# A helical minibinder on the acidic face of a barstar family protein

The surface this binder covers, on a barstar family protein from Pelomicrobium, is largely helical and rich in aspartate and glutamate, with aromatic side chains on adjoining loops. All structures and binding effects described here are computed predictions, not experimental observations.

Target sequence: MSPPDLTRAEASGVYRVADPEALSRLLAAARRRRHRVCVLDLSGVTTKEECLRRAAATFDFPSYFGGNWDAFDECVNDLGWLPARGYVIRVVEPSGFAQNAPQEFATLISILHDAAAQWKSAGIPFIVLVEDAGNSTFSPQISPI

Starting binder, 86 residues: MELSPEQRRELHDWMLVLKRRMRERRHAAGDNDDDAVSARFRQGRPIVHEAVAEAIAAGMEELLDPSDDAVSDYFLDAAFPEEAGQ

This is the structural model for those sequences.
Amino acid sequence: MSPPDLTRAEASGVYRVADPEALSRLLAAARRRRHRVCVLDLSGVTTKEECLRRAAATFDFPSYFGGNWDAFDECVNDLGWLPARGYVIRVVEPSGFAQNAPQEFATLISILHDAAAQWKSAGIPFIVLVEDAGNSTFSPQISPI
Amino acid sequence: MELSPEQRRELHDWMLVLKRRMRERRHAAGDNDDDAVSARFRQGRPIVHEAVAEAIAAGMEELLDPSDDAVSDYFLDAAFPEEAGQ
């Protein structure tokens, strides 16, 4: 089985990325296709509120964003202020948030997973890359979550 | 979509109202699985979002009262016919 082309709408989804070389290749491919690369940097984030503030900056959410999961859900399924032919969402250094607020992290991933499915139906690539420093030696370079 | 920034804010707020109303209707029917409501609402989002956006763009926003459950139920029943009368 050949690896999927993660720049096509059919590949929209949430992926764990442990290999910097695979990430670099994917980002280069996405940039060649002029897909928008959004970086949600969770370094030092331990709470829902901090995560949502970072997300608002990352996705340039409009000023009416209310800072809750329902609002986040609506905004990531809209993105009308951030038009693109495709999206690559990098979730960087998630471990602190995942450890300190595991239910909130699960909610973030669930919303992004379902947003990817909606964008896929719309024919728009929406590729979420959860960047793990990676202790797993058996995982594929990029694997679905 | 051709909406002004203020109209986009109203559309956003309406989507939150409609999701909350859908949860309320499910709760009144004895269904407390809010994750299932969220999933179903997302699935129908393109229909609901377009209908509300069209109403706002048509200048009907002065007739759209987000505190009026009948208005919310109208949009929900159209987009989620299996929910009608819930």
């Amino acid at each position: 089985m050949s690896p999927p082309d993660l720049t096509r709408a059919e590949a929209s989804g949430v992926y764990r990325v442990a290999d910097p070389e695979a990430l670099s290749r994917l980002l280069a491919a996405a940039r060649r296709r002029r897909h928008r690369v959004c970086v949600l940097d969770l370094s030092g984030v331990t709470t829902k509120e901090e995560c949502l503030r970072r997300a608002a900056a990352t996705f340039d959410f409009p000023s009416y964003f209310g800072g809750n999961w329902d609002a986040f859900d609506e905004c990531v399924n809209d993105l009308g202020w951030l038009p693109a032919r495709g999206y690559v969402i990098r979730v960087v250094e998630p471990s602190g948030f995942a450890q300190n607020a595991p239910q909130e992290f699960a909610t973030l991933i669930s919303i992004l997973h379902d947003a990817a499915a909606q964008w896929k139906s719309a024919g728009i690539p929406f590729i979420v890359l959860v960047e793990d420093a990676g202790n797993s030696t058996f995982s594929p370079q990029i694997s679905p979550i | 979509m051709e909406l002004s920034p203020e109209q986009r804010r109203e559309l956003h707020d309406w989507m939150l109202v409609l999701k909350r109303r859908m949860r309320e209707r499910r709760h009144a029917a004895g269904d407390n699985d809010d994750d299932a409501v969220s999933a179903r609402f997302r699935q129908g989002r393109p229909i609901v979002h377009e209908a509300v956006a069209e109403a706002i763009a048509a200048g009907m926003e002065e007739l759209l009262d987000p505190s009026d459950d009948a208005v919310s139920d109208y949009f929900l029943d159209a987009a989620f016919p299996e929910e009608a009368g819930q």

On the binder's first helix, Arg9, His12, Met15 and Leu16 cover a patch formed by target Tyr64, Asp70, Ala71 and Glu74. Binder Lys19 and Arg23, with Arg42 and Arg45 from the second helix, pair with target carboxylates. Each candidate carries mutations in the binder and is compared with the incumbent, the best design so far, from which it is made.

## The second helix and the aspartates

The first candidate combines p.Arg42Glu and p.Gln43Ile. Arg42 forms salt bridges with target Asp73 and Asp114, while Gln43 grazes target Gln118. The candidate is predicted to bind much more weakly. It has no reliable placement, plausibly because glutamate repels the aspartates that arginine attracts.

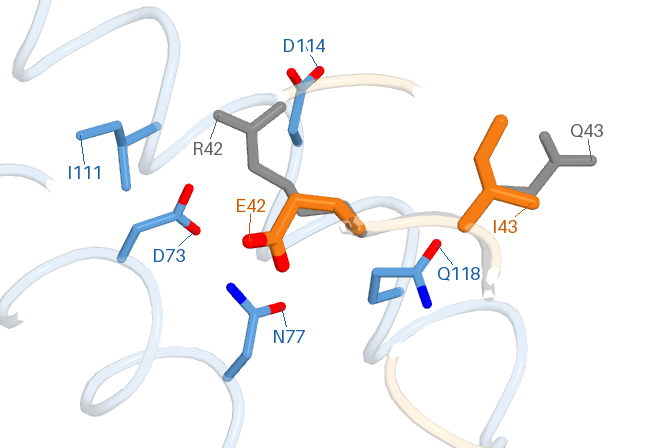
Mutations p.Arg42Glu and p.Gln43Ile are overlaid on the earlier pose, old side chains gray and new ones orange, with target Asp73, Asp114 and Gln118 in blue. Here and below, any dashes link polar atoms that lie close in one sampled model; the discussion ignores those that don't recur across predictions.

Next, p.Arg42Glu comes with p.Leu16Val, which shortens a leucine resting on target Asp70 and Ala71. The pair is expected to hurt badly, and the binder's position becomes uncertain. The shared charge reversal is the natural suspect, although it is never tested alone.

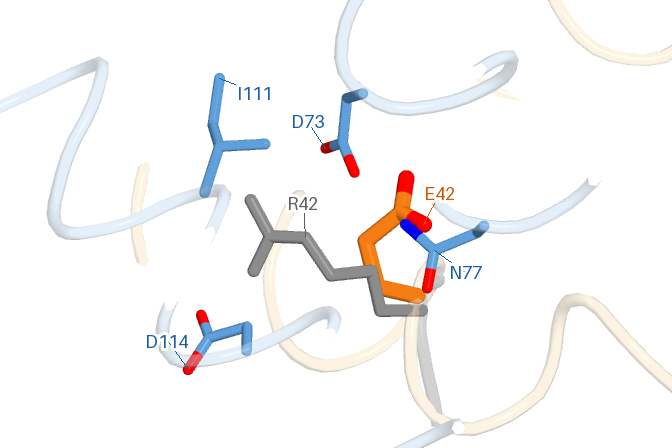
Mutation p.Arg42Glu is overlaid on the earlier pose near target Asp73 and Asp114.

## Along the first helix

Mutation p.Lys19Arg replaces a lysine bridging target Asp70 and Asp73, while p.Val52Ala alters a residue without lasting target contact. Predicted binding is essentially unchanged, and the incumbent stays. The binder sits differently, with Arg19 touching target Asp73 and Glu74 and pairing with Asp73. The retained positive charge probably suits this patch.

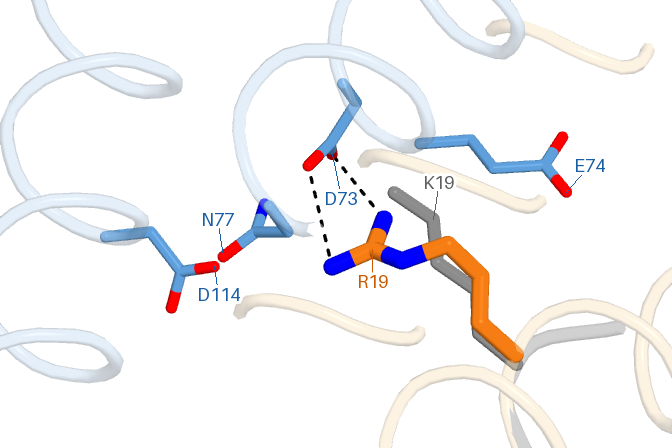
Mutation p.Lys19Arg appears near target Asp73 and Glu74, with the old binder overlaid on the new pose.

Another candidate joins p.Arg8Tyr, where arginine brushes target Tyr64, to p.Met15Asn, where methionine lies against target Glu74. It is expected to be a much weaker binder. No dependable arrangement emerges; the lost charge, the lost nonpolar packing or both may be responsible.

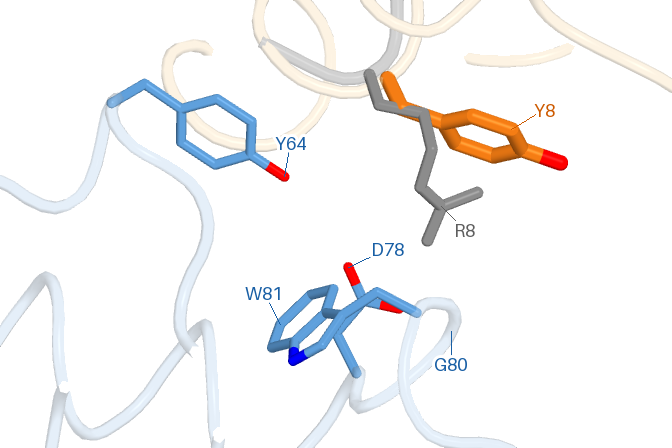
Mutation p.Arg8Tyr is overlaid on the earlier pose near target Tyr64, Asp78 and Trp81.

Mutations p.His12Pro and p.Lys19Met replace a histidine nestled against target Tyr64, Ala71 and Glu74, and the lysine between the aspartates. Much weaker binding is predicted, with no trustworthy geometry. Proline lacks the backbone NH that a helix needs and may distort it, while methionine cannot form salt bridges.

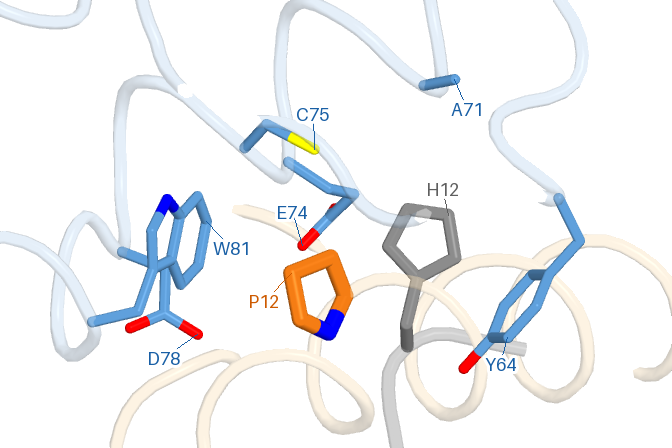
Mutation p.His12Pro is shown with target Tyr64, Ala71 and Glu74.

## The central carboxylates

In p.Arg42His with p.Arg45Glu, the arginine spanning target Asp73 and Asp114 changes together with Arg45, which pairs with target Glu74, touches Asp78 and hydrogen-bonds to the Asp77-side backbone at Asn77. The combination is expected to hurt severely. The complex is poorly defined, probably because a mostly neutral histidine and a negative glutamate fail to complement the acids.

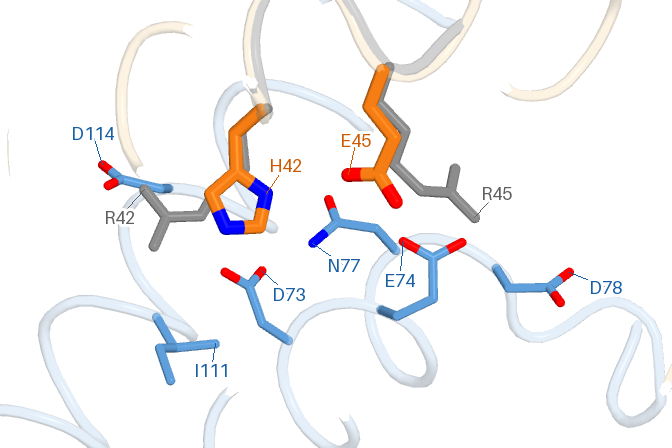
Mutations p.Arg42His and p.Arg45Glu are overlaid on the earlier pose near target Asp73, Glu74 and Asp114.

Mutation p.Lys19Arg returns at the lysine bridging target Asp70 and Asp73, now with p.Glu50Ala, at a position without steady contact. This candidate is predicted to bind more tightly and becomes the incumbent, carrying both mutations forward. Arg19 forms salt bridges with target Asp70, Asp73 and Glu74. Binder Arg45 trades its hydrogen bond to target Asn77 for one to Gln118, and binder His12 leaves target Glu74.

Arginine's broad guanidinium group can engage more carboxylates than lysine's compact amine. Yet the same mutation brings no gain alongside p.Val52Ala, so its partner appears to matter. Removing Glu50 may ease repulsion from the acidic target, or losing Val52 may mask a benefit.

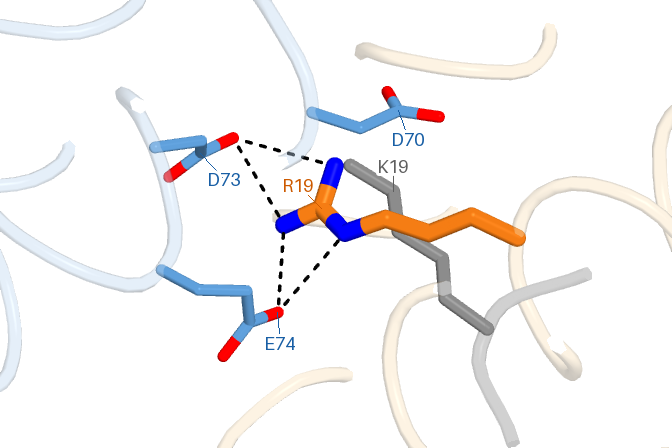
Mutation p.Lys19Arg is shown with target Asp70, Asp73 and Glu74.

Mutation p.Arg19His alters that new arginine, and p.Arg42Lys alters one that now touches target Ile111 and hydrogen-bonds to Ser110 besides bridging the aspartates. A much weaker binder is expected, and its placement is unresolved. Histidine probably lacks the reach and charge, and lysine the hydrogen-bonding breadth, of the arginines.

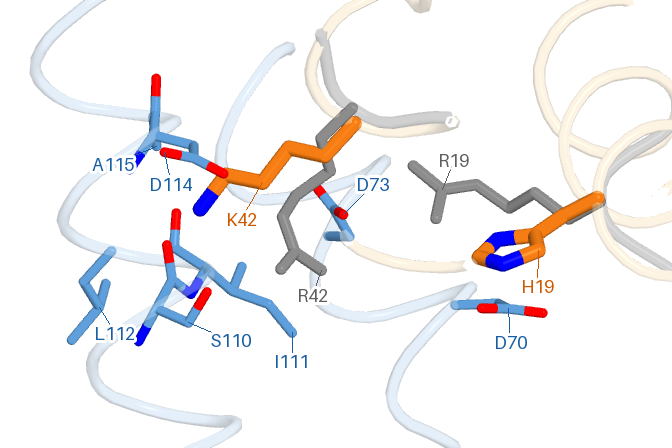
Mutations p.Arg19His and p.Arg42Lys are overlaid on the earlier pose near target Asp70, Asp73 and Asp114.

## The edge around target Tyr64 and Asp78

Binder Arg9 leans on target Tyr64, and binder Arg23 pairs with target Asp70. With p.Arg9Leu and p.Arg23Tyr, the design is predicted to bind far more weakly. It finds no convincing position, perhaps because both mutations remove positive charge.

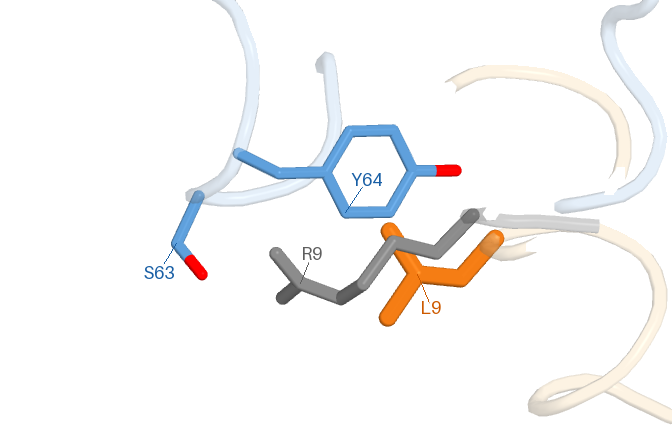
Mutation p.Arg9Leu is shown beside target Ser63 and Tyr64.

Mutation p.Arg9Glu reverses the charge beside target Tyr64, while p.Glu82Asp changes a binder loop residue with no persistent contact. Together they are expected to hurt. Glu9 still rests on Tyr64, but binder Arg45 loses its hydrogen bond to target Gln118. Added negative charge is a plausible cost.

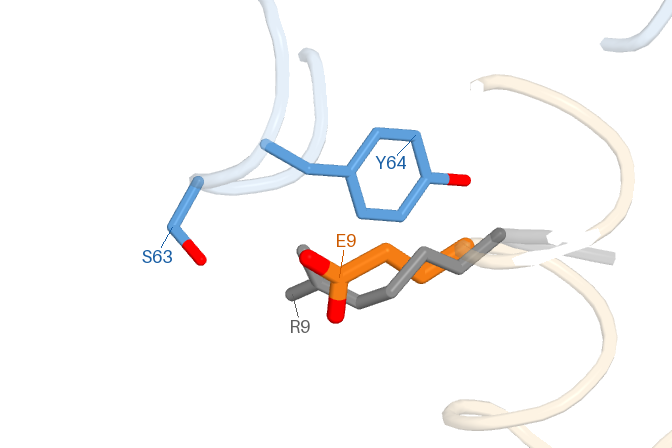
Mutation p.Arg9Glu is shown beside target Ser63 and Tyr64.

In the incumbent, Arg8 forms a salt bridge with target Asp78, and Val48 makes no regular contact. A candidate with p.Arg8Gln and p.Val48Leu is predicted to bind more weakly. Gln8 merely skims target Tyr64, and the links from binder Arg19 to target Asp70 (a salt bridge) and binder Arg45 to target Gln118 disappear. Reduced charge pairing may explain the decline.

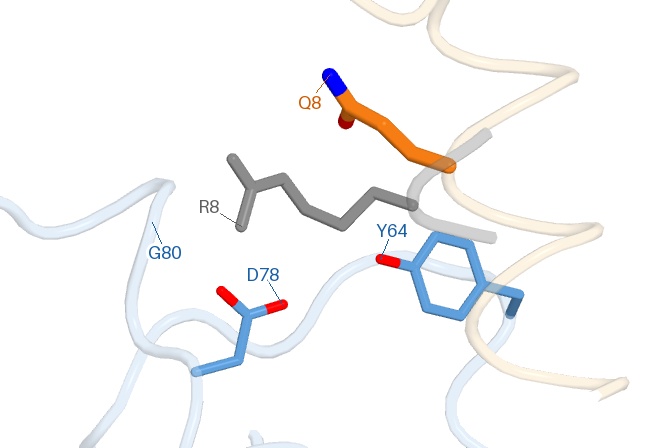
Mutation p.Arg8Gln is shown with target Tyr64 and Asp78.

Mutations p.Arg9Met and p.Leu16Thr change the residues lying on target Tyr64 and on target Asp70 and Ala71, respectively. They are expected to hurt greatly, leaving no credible binding mode. Besides the lost charge, short, branched threonine probably covers Ala71 poorly and supports the helix less well.

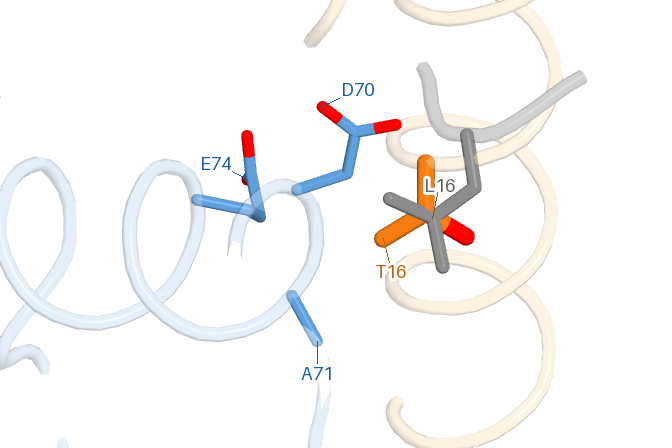
Mutation p.Leu16Thr is shown with target Asp70, Ala71 and Glu74.

## Basic side chains across both helices

Mutation p.Arg8Lys replaces the partner of target Asp78, and p.Arg45Ala truncates the side chain meeting target Glu74, Asn77 and Gln118. The candidate is expected to be a far weaker binder. It adopts another pose, with Lys8 hydrogen-bonding to the target's Asn77 backbone and touching Trp119 and Ala122, and Ala45 against target Trp81. The shift suggests that one or both arginines help orient the binder.

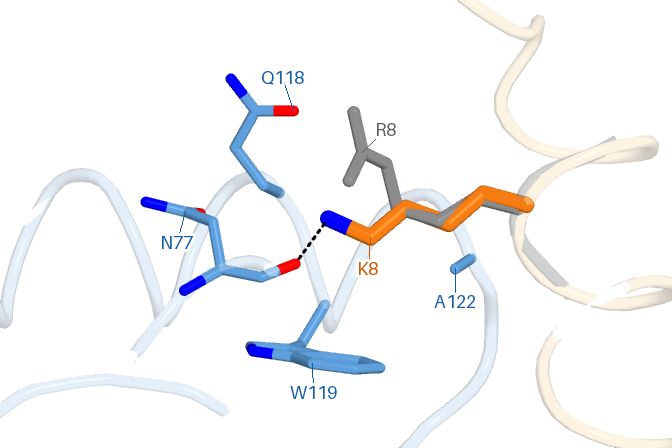
Mutation p.Arg8Lys appears near target Asn77, Trp119 and Ala122, with the old binder overlaid on the new pose.

With p.Arg8Asn and p.Arg42Lys, the arginines paired with target Asp78 and with target Asp73 and Asp114 both change. Binding is predicted to be much weaker, and no contacts can be reliably assigned. Lysine may be an inadequate substitute at position 42, although both candidates containing it also lose another arginine.

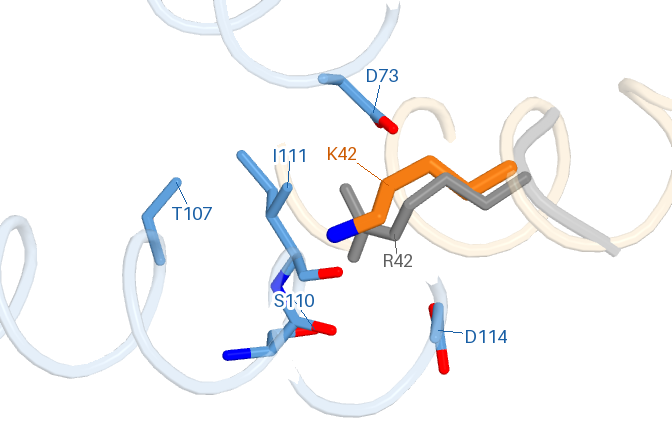
Mutation p.Arg42Lys is overlaid on the earlier pose near target Asp73, Ser110 and Asp114.

Mutations p.Arg9Tyr and p.Arg19His put rings in place of the arginines at target Tyr64 and the central carboxylates. A large loss of affinity is predicted, with the orientation left in doubt. Histidine is again unlikely to sustain the salt bridges of Arg19.

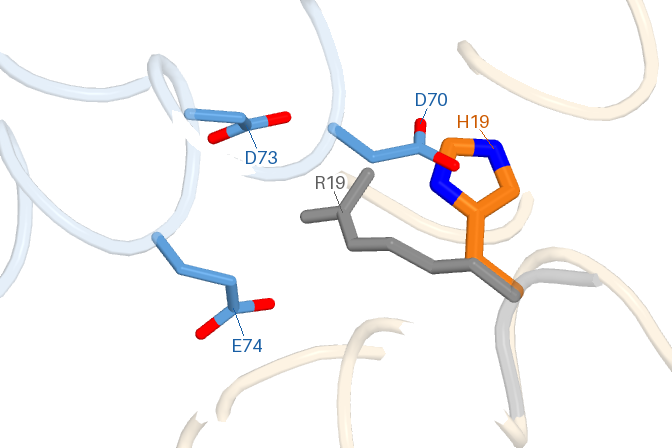
Mutation p.Arg19His is overlaid on the earlier pose near target Asp70, Asp73 and Glu74.

The same arginines change in p.Arg9Met with p.Arg19Lys. This candidate is predicted to bind much more weakly. Met9 stays against target Tyr64, while Lys19 bridges target Asp70 and Asp73 but misses Glu74. Binder His12 regains target Glu74; binder Arg45 lies less closely against it and recovers its bond to the target's Asn77 backbone. Narrower pairing at position 19 and lost charge at position 9 may both contribute.

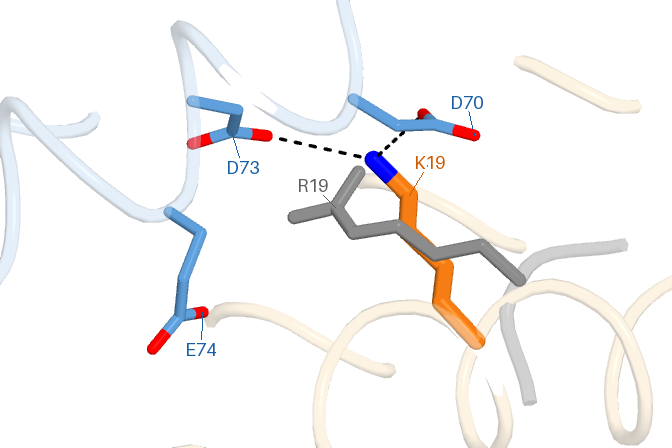
Mutation p.Arg19Lys is shown with target Asp70, Asp73 and Glu74.

Mutations p.Arg23Lys and p.Arg45Lys preserve the charges facing target Asp70 and Glu74. The result is expected to be a weaker binder. Lys23 keeps its salt bridge, Lys45 pairs with target Asp73 and Glu74 but loses Gln118, and binder Ser38 gains a hydrogen bond to target Asp70. Arginine's shape and hydrogen bonding therefore seem to matter beyond charge.

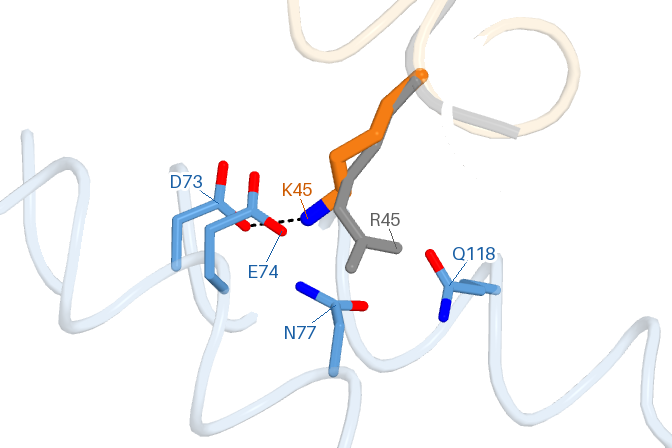
Mutation p.Arg45Lys is shown with target Asp73, Glu74 and Gln118.

## The ends of the first helix

Mutations p.Gln7Lys and p.His27Arg affect residues with no sustained target contact. The candidate is predicted to bind more tightly, and both mutations pass into the new incumbent. Neither new side chain settles on the target, so contacts do not explain the gain. Longer-range attraction to the acidic surface is one possibility.

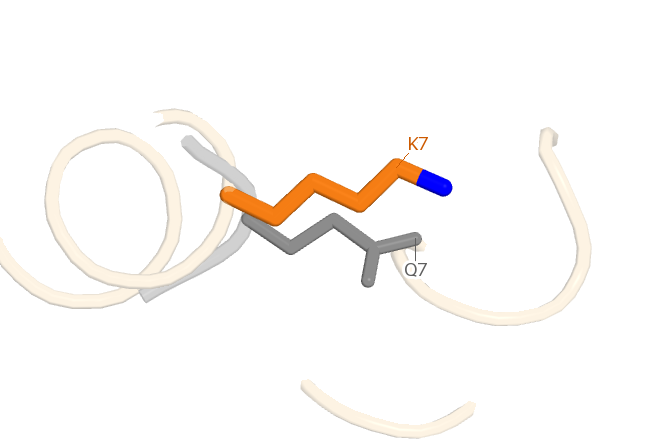
Mutation p.Gln7Lys is shown with no target residue near enough to draw.

Binder Arg8 now lies against target Trp81 as well as pairing with Asp78, and binder Arg9 remains on target Tyr64. Introducing p.Arg8Tyr and p.Arg9Leu is expected to hurt greatly. Tyr8 touches Asp78 without the salt bridge or the Trp81 contact, and Leu9 still meets Tyr64. Packing alone apparently cannot replace these charged side chains.

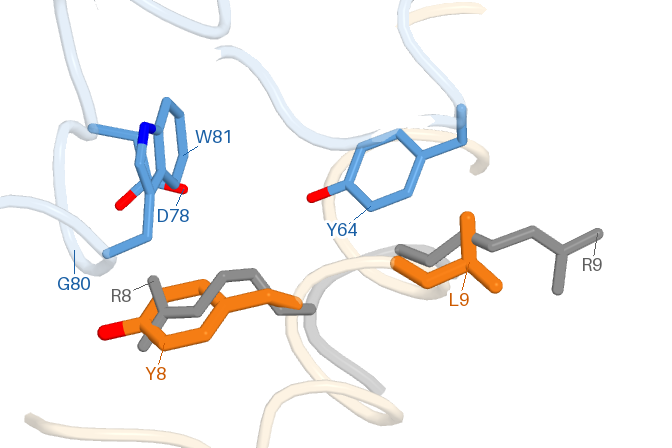
Mutations p.Arg8Tyr and p.Arg9Leu are shown with target Tyr64, Asp78 and Trp81.

## The whole interface

The best design carries p.Gln7Lys, p.Lys19Arg, p.His27Arg and p.Glu50Ala. It is predicted to bind much more tightly than the starting binder, through a confidently modelled interface.

Final sequence: MELSPEKRRELHDWMLVLRRRMRERRRAAGDNDDDAVSARFRQGRPIVHAAVAEAIAAGMEELLDPSDDAVSDYFLDAAFPEEAGQ

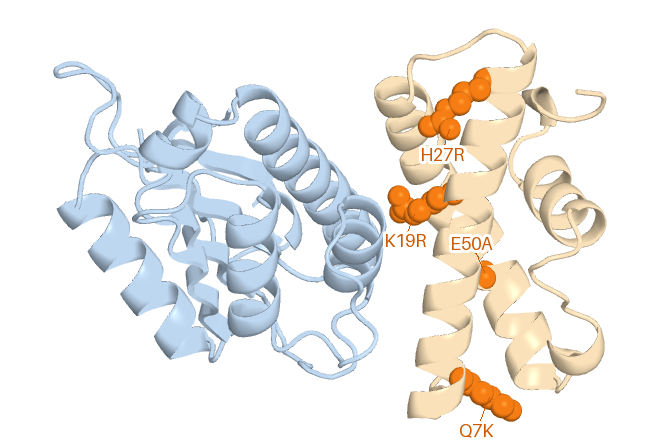
The final complex shows the target in pale blue and the binder in pale orange, with mutated side chains as orange spheres.

The predictions favor arginines facing the target's acids: binder position 19 at Asp70, Asp73 and Glu74, position 42 at Asp73 and Asp114, position 45 at Glu74, position 23 at Asp70 and position 8 at Asp78. They also favor keeping binder Arg9 against target Tyr64, the packing of binder His12, Met15 and Leu16, and a more positive charge outside the contact area.

They disfavor acidic or neutral replacements for those arginines, and even lysine appears to fall short. Proline within the first helix and shorter packing residues also look unfavorable. Because every candidate carries paired mutations, this overall pattern is better supported than the preference at any single position.